Designing a minibinder against a CopG family transcriptional regulator

The target, a CopG family regulator from Thermoprotei, or possibly one domain of it: MSSSKRFIPISEDIVLEAVKIAERDGIPLRDFIERVLSEVVRVMRFRSNVLDVLANADAVEDIRRVSGVLLPSNFVYKLLESVSEEDFKTLVEDVRKIASWYGVLAKVKRGPSVYEFKRVLSLWLPDMNVDVIDLGGRFKVVASSPNQPLRATLIARHVVEELAKSMDLKLSSLEFSKGLVSVVIEGGLIG

The starting minibinder, 86 residues long: RRRRRDDDDDDDDRRARRIPAEFVRLAKLIIRAVRRGEDRRAERFIKQILALGDDGAVLNMEVFGSSLLDPDEFRTFRRLRRRALR

The two are predicted to dock like this:
Amino acid sequence: MSSSKRFIPISEDIVLEAVKIAERDGIPLRDFIERVLSEVVRVMRFRSNVLDVLANADAVEDIRRVSGVLLPSNFVYKLLESVSEEDFKTLVEDVRKIASWYGVLAKVKRGPSVYEFKRVLSLWLPDMNVDVIDLGGRFKVVASSPNQPLRATLIARHVVEELAKSMDLKLSSLEFSKGLVSVVIEGGLIG
Amino acid sequence: RRRRRDDDDDDDDRRARRIPAEFVRLAKLIIRAVRRGEDRRAERFIKQILALGDDGAVLNMEVFGSSLLDPDEFRTFRRLRRRALR
């Protein structure tokens, strides 16, 4: 059992990064690699999107770093309906500030591309479906949620706007209605 | 329409909504200095962020540090931040 081994060539750059991580954690490189691969295989027996989840894990942690929480959407919708117009405006400004800081972090860390913007929106607005439409030199980004009430859509539209601006995406238009936020991003973004 | 009132309110709104370009520059310098083991330089850049007098910049310096640095580097950053606060 323990003598059955196979050898697989792996890019040197990847191996060197794995060596740094294994050394930091005080474990042999082979044990680190087998542990990682073993865990991925175990989860993938039951889920087809594990590699996408791993790709998003760091971005989820960044949500937590800006004090984000995961709450049921109907709870949030009811809360938004219960506050005064004055308090709602304050909540909007608070959310804009946090979104602005997150967008700068995302730009610095992963770059200002339309597809990073889609990823960020999907994490910030899990109650919405986010689509990107290539219009030839420009991109239409559409966030939609048929059950989202107007106050929640107003929050979403401000989040979308602040993330686009703080990621230095050239926002040429923004339209919204209940359950729908649509923006157009101009230009050749590095993707 | 609201030009006289807009001057003061616009300045406050502009400052409150915009992330200082100096923050991004200093944050990158801190990250680089920590990675190179240049503790005195990193501490000086941390002090310059603190001197901005912006609560958002102070909070987000920690967020950027925790996100952009590996665990050993972040431990160093937190030590230097504590020293800079004295």

The site is helical, with a hydrophobic patch formed by target W101, V104, L105 and V108 beside the charged D62, R65 and K109. The binder meets it mainly through helices 1 and 3. All structures and binding outcomes here are computed, and none is measured experimentally. Each variant is compared with the parent, the best design up to that point.

1. What does G56→D do in binder helix 3, where the glycine only grazes target W101? Prediction: The modelled interaction gets stronger, and this variant becomes the parent. D56 forms a salt bridge with target K97 and rests against both K97 and W101, while binder R17 no longer sits near the like charge of target R96. The added charge pairing and packing probably explain the gain.

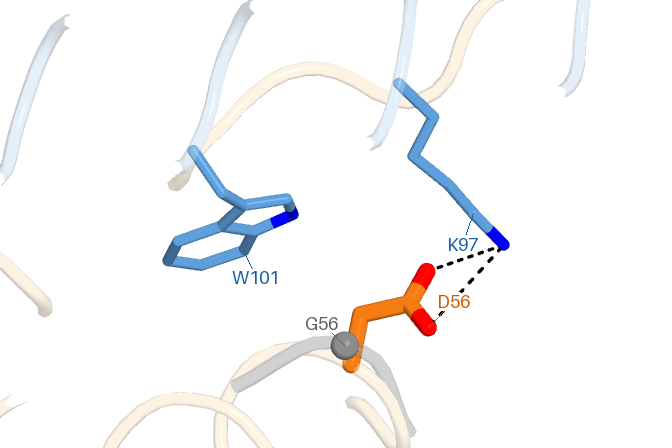
G56→D beside target K97 and W101, with the old residue gray, the new one orange and target residues blue. In every panel, a dashed line is a polar contact in that particular model; only those that persist from model to model count as bonds in the text.

2. What follows from D12→S + D56→N + L68→K? Binder D12 has no steady partner, D56 meets target K97 and W101, and L68 lies against target L105 and K109. Prediction: The variant greatly underperforms in silico and has no reliable pose. Neutralizing the salt bridge and putting a charge into a hydrophobic contact are both plausible causes, but they cannot be separated here.

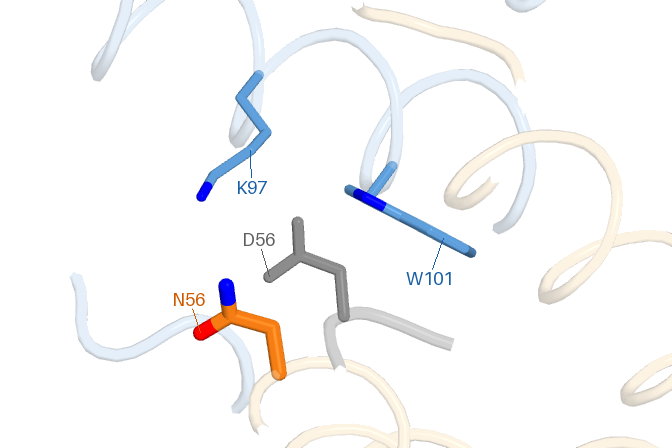
D56→N near target K97 and W101, with the variant laid onto the parent's pose.

3. How does F64→M fare, given that this helix 3 ring sits against target V104 and L105? Prediction: Modelled affinity is far lower, and the binder cannot be placed with confidence. Methionine is also hydrophobic, so the patch seems to call for something more specific, perhaps the broad, rigid face of phenylalanine.

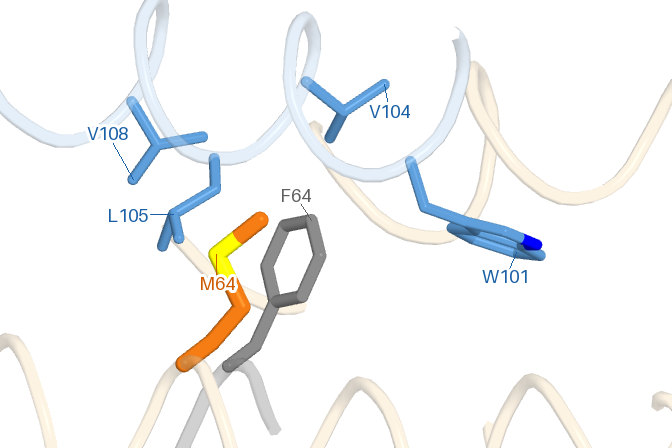
F64→M with target W101, V104, L105 and V108.

4. What happens with R3→V + K28→R + A57→K? Binder R3 makes no lasting contact, K28 leans on target V108, and A57 brushes target W101. Prediction: This is expected to be a much weaker binder. R28 hardly reaches V108, and neither V3 nor K57 holds a contact. Binder S67 loses its backbone hydrogen bond to target K109, although binder D13 gains a salt bridge to target R96. A long, charged lysine may fit poorly beside W101, but its effect is not isolated.

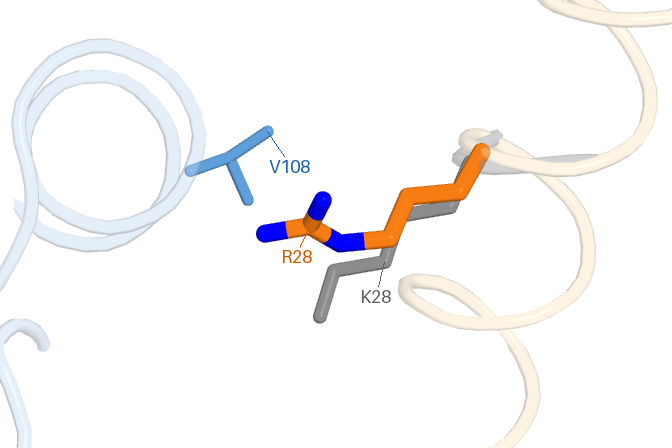
K28→R next to target V108.

5. What is the effect of V24→G in helix 1, where the valine lightly touches target V104 and V108? Prediction: The variant outperforms the parent in silico, and G24 is carried forward. Glycine skims the same residues, but the pose shifts. Binder D13 now pairs with target R96 and binder R17 with target E162, though R17 also nears the positive target K165. Removing the side chain may let the helix settle differently; the local contacts alone do not explain the gain.

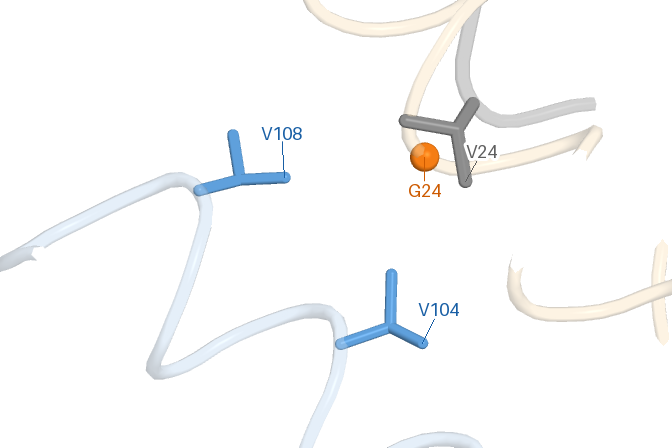
V24→G with target V104 and V108.

6. What does F64→L do to the binder's contact with target V104 and L105? Prediction: The modelled interaction gets much weaker. L64 meets target L105, V108 and K109 but leaves V104. Binder N60 gains contact with L105, while binder S66 loses its backbone hydrogen bond to target R65, and S67 loses its hydrogen bond to target D62 and its packing against R65. The ring probably helps position these neighbouring serines as well as covering the patch.

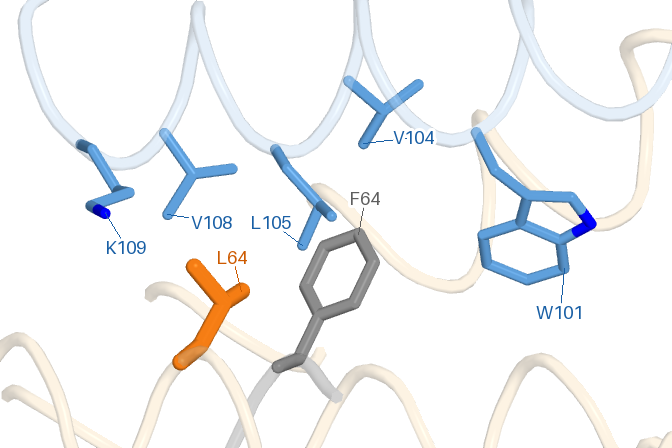
F64→L among target W101, V104, L105, V108 and K109.

7. What comes of F23→P, at a helix 1 residue that rests on target W101? Prediction: The replacement is expected to weaken binding severely, and no dependable pose emerges. Proline removes an aromatic contact and lacks the backbone NH that a helix uses for hydrogen bonding. Either loss could be responsible.

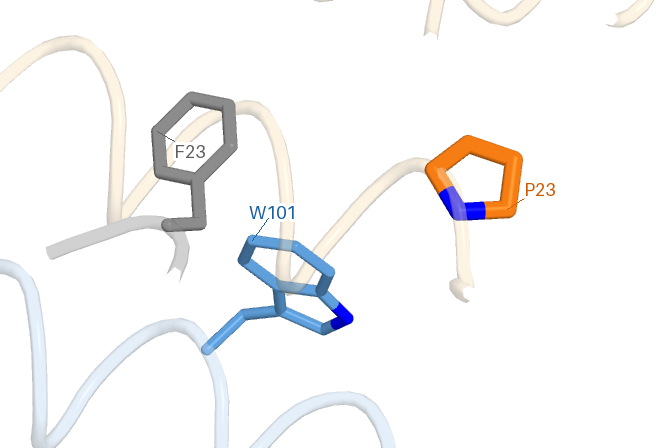
F23→P beside target W101, with the variant superimposed on the parent's pose.

8. How does the design respond to S67→G? This helix 3 serine hydrogen bonds to target D62 and K109 and nestles against R65 and L105. Prediction: Computed affinity is much lower. G67 keeps only a backbone hydrogen bond to K109. The small hydroxyl side chain appears to matter where the hydrophobic patch meets its charged border, and glycine's flexibility may add to the cost.

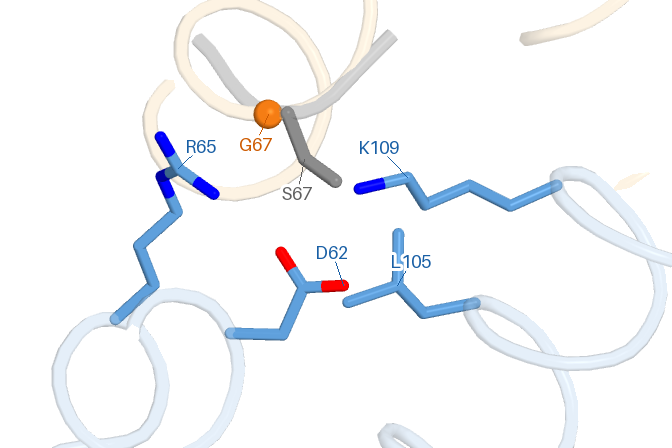
S67→G with target D62, R65, L105 and K109.

9. What about F23→L + K28→F + A57→W? In the parent, F23 and A57 both lie against target W101, and K28 against target V108. Prediction: The variant underperforms badly in silico, leaving its placement uncertain. Tryptophan may crowd the space that alanine occupies, or leucine may cover W101 less well than a ring does, but no single replacement can be blamed.

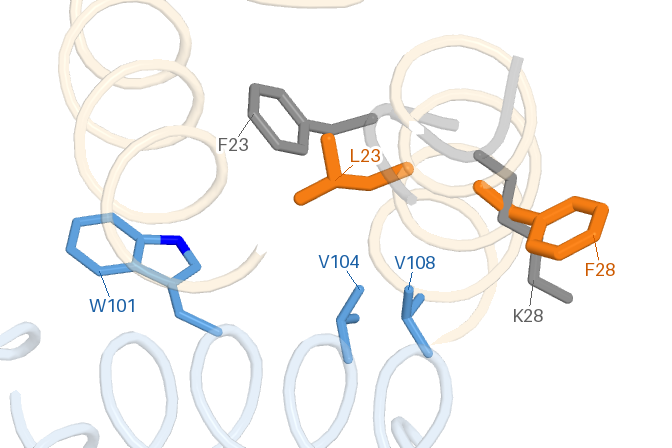
K28→F and F23→L with target W101, V104 and V108.

10. Where does P20→A + F23→I + D56→Y lead? All three original residues contact target W101, and D56 also pairs with target K97. Prediction: A far weaker binder is expected, with no trustworthy pose to inspect. Tyrosine cannot supply the salt bridge, and reshaping so much of the surface around W101 plausibly spoils the fit.

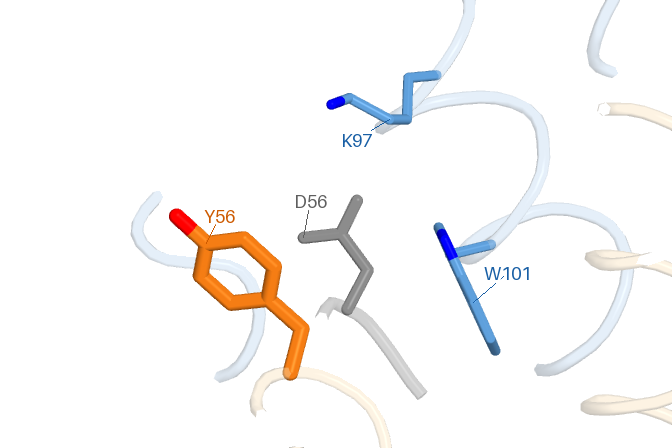
D56→Y near target K97 and W101, with the variant overlaid on the parent's pose.

11. What results from I19→L + P20→K + F64→I? Binder I19 and P20 touch target W101, while F64 covers target V104 and L105. Prediction: The modelled interaction gets far weaker. In a shifted pose, L19 stays on W101, K20 spans target S100, W101 and V104, I64 meets L105 and V108, and binder F23 reaches V104. However, binder R17 loses its salt bridge to target E162, and target R65 loses the backbone hydrogen bond from S66 and the packing from S67. The resemblance to variant 6 suggests, without proving, that losing the ring contributes.

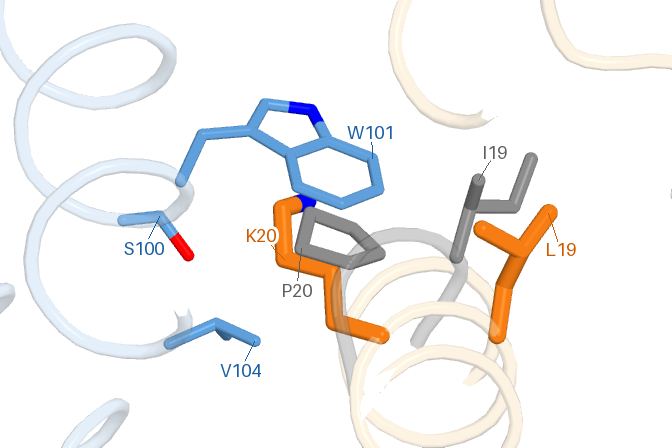
P20→K and I19→L with target S100, W101 and V104.

12. How does R5→K compare, at a position early in helix 1 with no steady target contact? Prediction: Computed affinity is essentially unchanged, so the parent stays. K5 finds no regular partner either, as might be expected when one positive residue replaces another outside the interface.

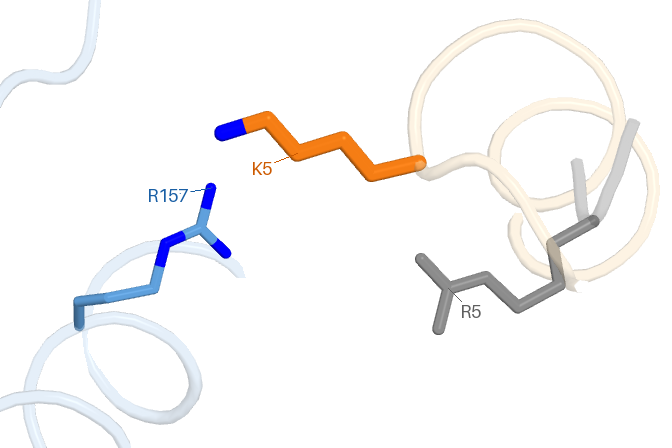
R5→K and target R157, with the parent binder laid onto the variant's pose.

13. What does A16→Q + A57→K + P71→Y bring? Binder A16 has no persistent contact, A57 sits against target W101, and P71 in helix 4 just reaches target R24. Prediction: The combination is expected to weaken binding greatly, and its pose is unresolved. A57→K also appears in variant 4, which makes it a suspect, though the other replacements could contribute.

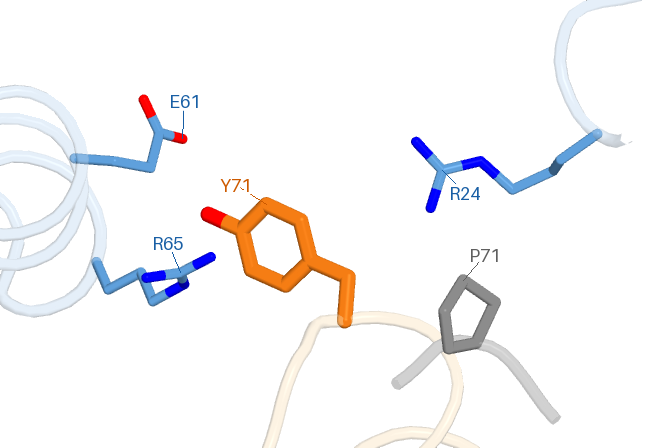
P71→Y near target R24, E61 and R65, with the variant placed on the parent's pose.

14. What happens with D13→E + P20→L + N60→M? Binder D13 pairs with target R96, and P20 and N60 both touch target W101. Prediction: Modelled affinity is higher, and all three replacements enter the parent. E13 keeps the salt bridge, though it lies near the negative target E162. L20 spreads across target S100, W101 and V104, and M60 rests on W101, which binder I19 no longer contacts. Fuller hydrophobic coverage around the tryptophan is a likely reason, but the credit belongs to the set.

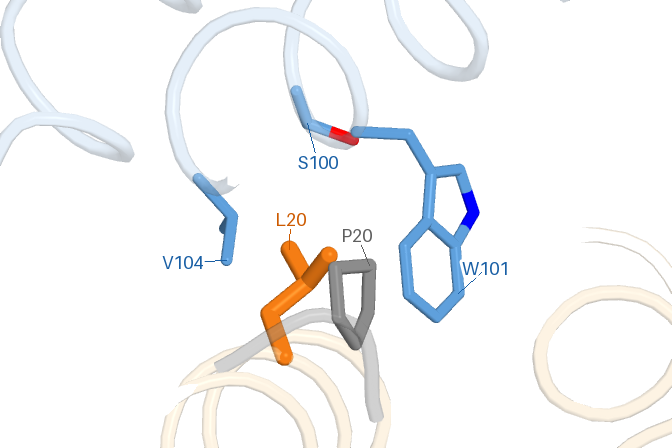
P20→L with target S100, W101 and V104.

15. What does K28→R do alone, where the lysine lies along target V108? Prediction: The variant performs about the same in silico, and the parent keeps K28. R28 maintains the V108 contact while approaching the positive target K107. Either long side chain seems able to provide the packing. This hints that K28→R is not the main problem in variant 4, although the parent differs.

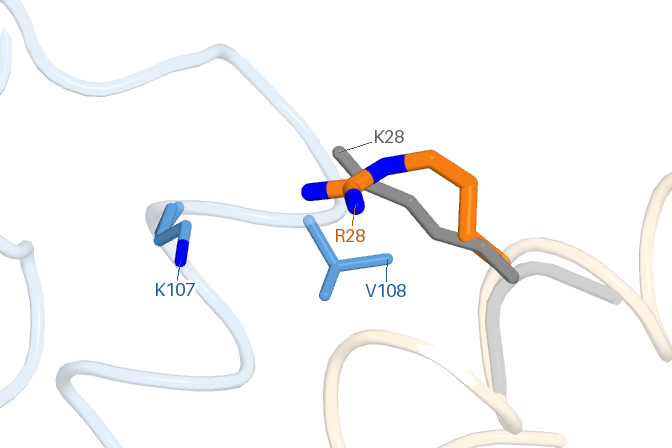
K28→R beside target K107 and V108.

16. How does K28→E + S67→G + L68→A turn out? Binder K28 touches target V108, S67 hydrogen bonds to target D62 and K109 while contacting R65 and L105, and L68 covers target L105, V108 and K109. Prediction: It is expected to be a much weaker binder. E28 still meets V108, as binder F64 now does, but G67 makes only a backbone hydrogen bond to K109 and A68 has no stable contact. Binder S66 also loses its hydrogen bonds to target R65. Trimming helix 3 is the probable cause, consistent with variant 8.

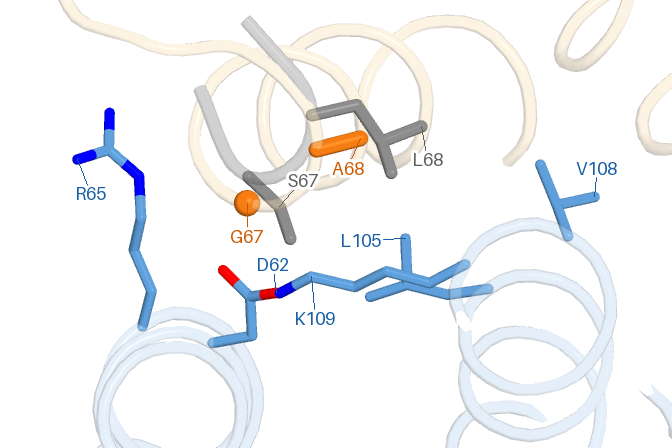
S67→G and L68→A with target D62, R65, L105, V108 and K109.

The best design overall is variant 14, which carries D13→E + P20→L + V24→G + G56→D + N60→M. It far outperforms the starting design in silico, and its interface is modelled with confidence.

Its sequence: RRRRRDDDDDDDERRARRILAEFGRLAKLIIRAVRRGEDRRAERFIKQILALGDDDAVLMMEVFGSSLLDPDEFRTFRRLRRRALR

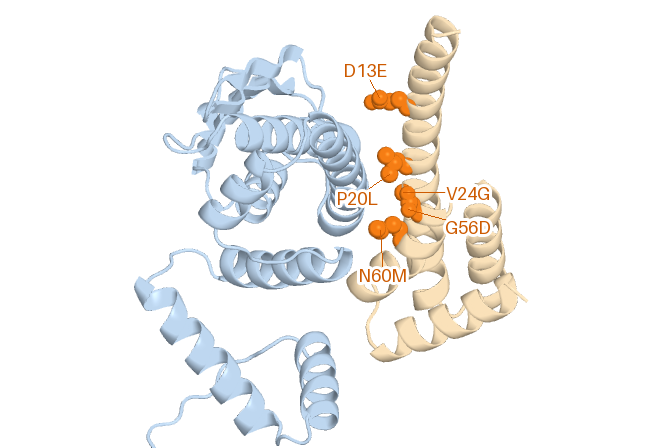
The final complex, with the target pale blue, the binder pale orange and side chains that differ from the start as orange spheres.

What does this target want from a binder? The predictions favor a close hydrophobic fit around target W101, supplied by binder L20, F23, A57 and M60. They also favor phenylalanine at binder position 64, over target V104 and L105, where neither methionine nor leucine can stand in. Next to it, binder S66 and S67 provide hydrogen bonds to the target's charged border of D62, R65 and K109, and binder L68 extends the packing. Around this core, the favored design pairs binder D56, E13 and R17 with target K97, R96 and E162 respectively. Glycine is preferred to valine at binder position 24, while positions 5 and 28 accept lysine or arginine.

The predictions disfavor proline at binder position 23, losing the ring at 64 and removing the serine side chain at 67. With less certainty, since these replacements come only in combinations, they also argue against losing the negative charge at 56, putting a large residue at 57, and replacing L68 with a small or charged one.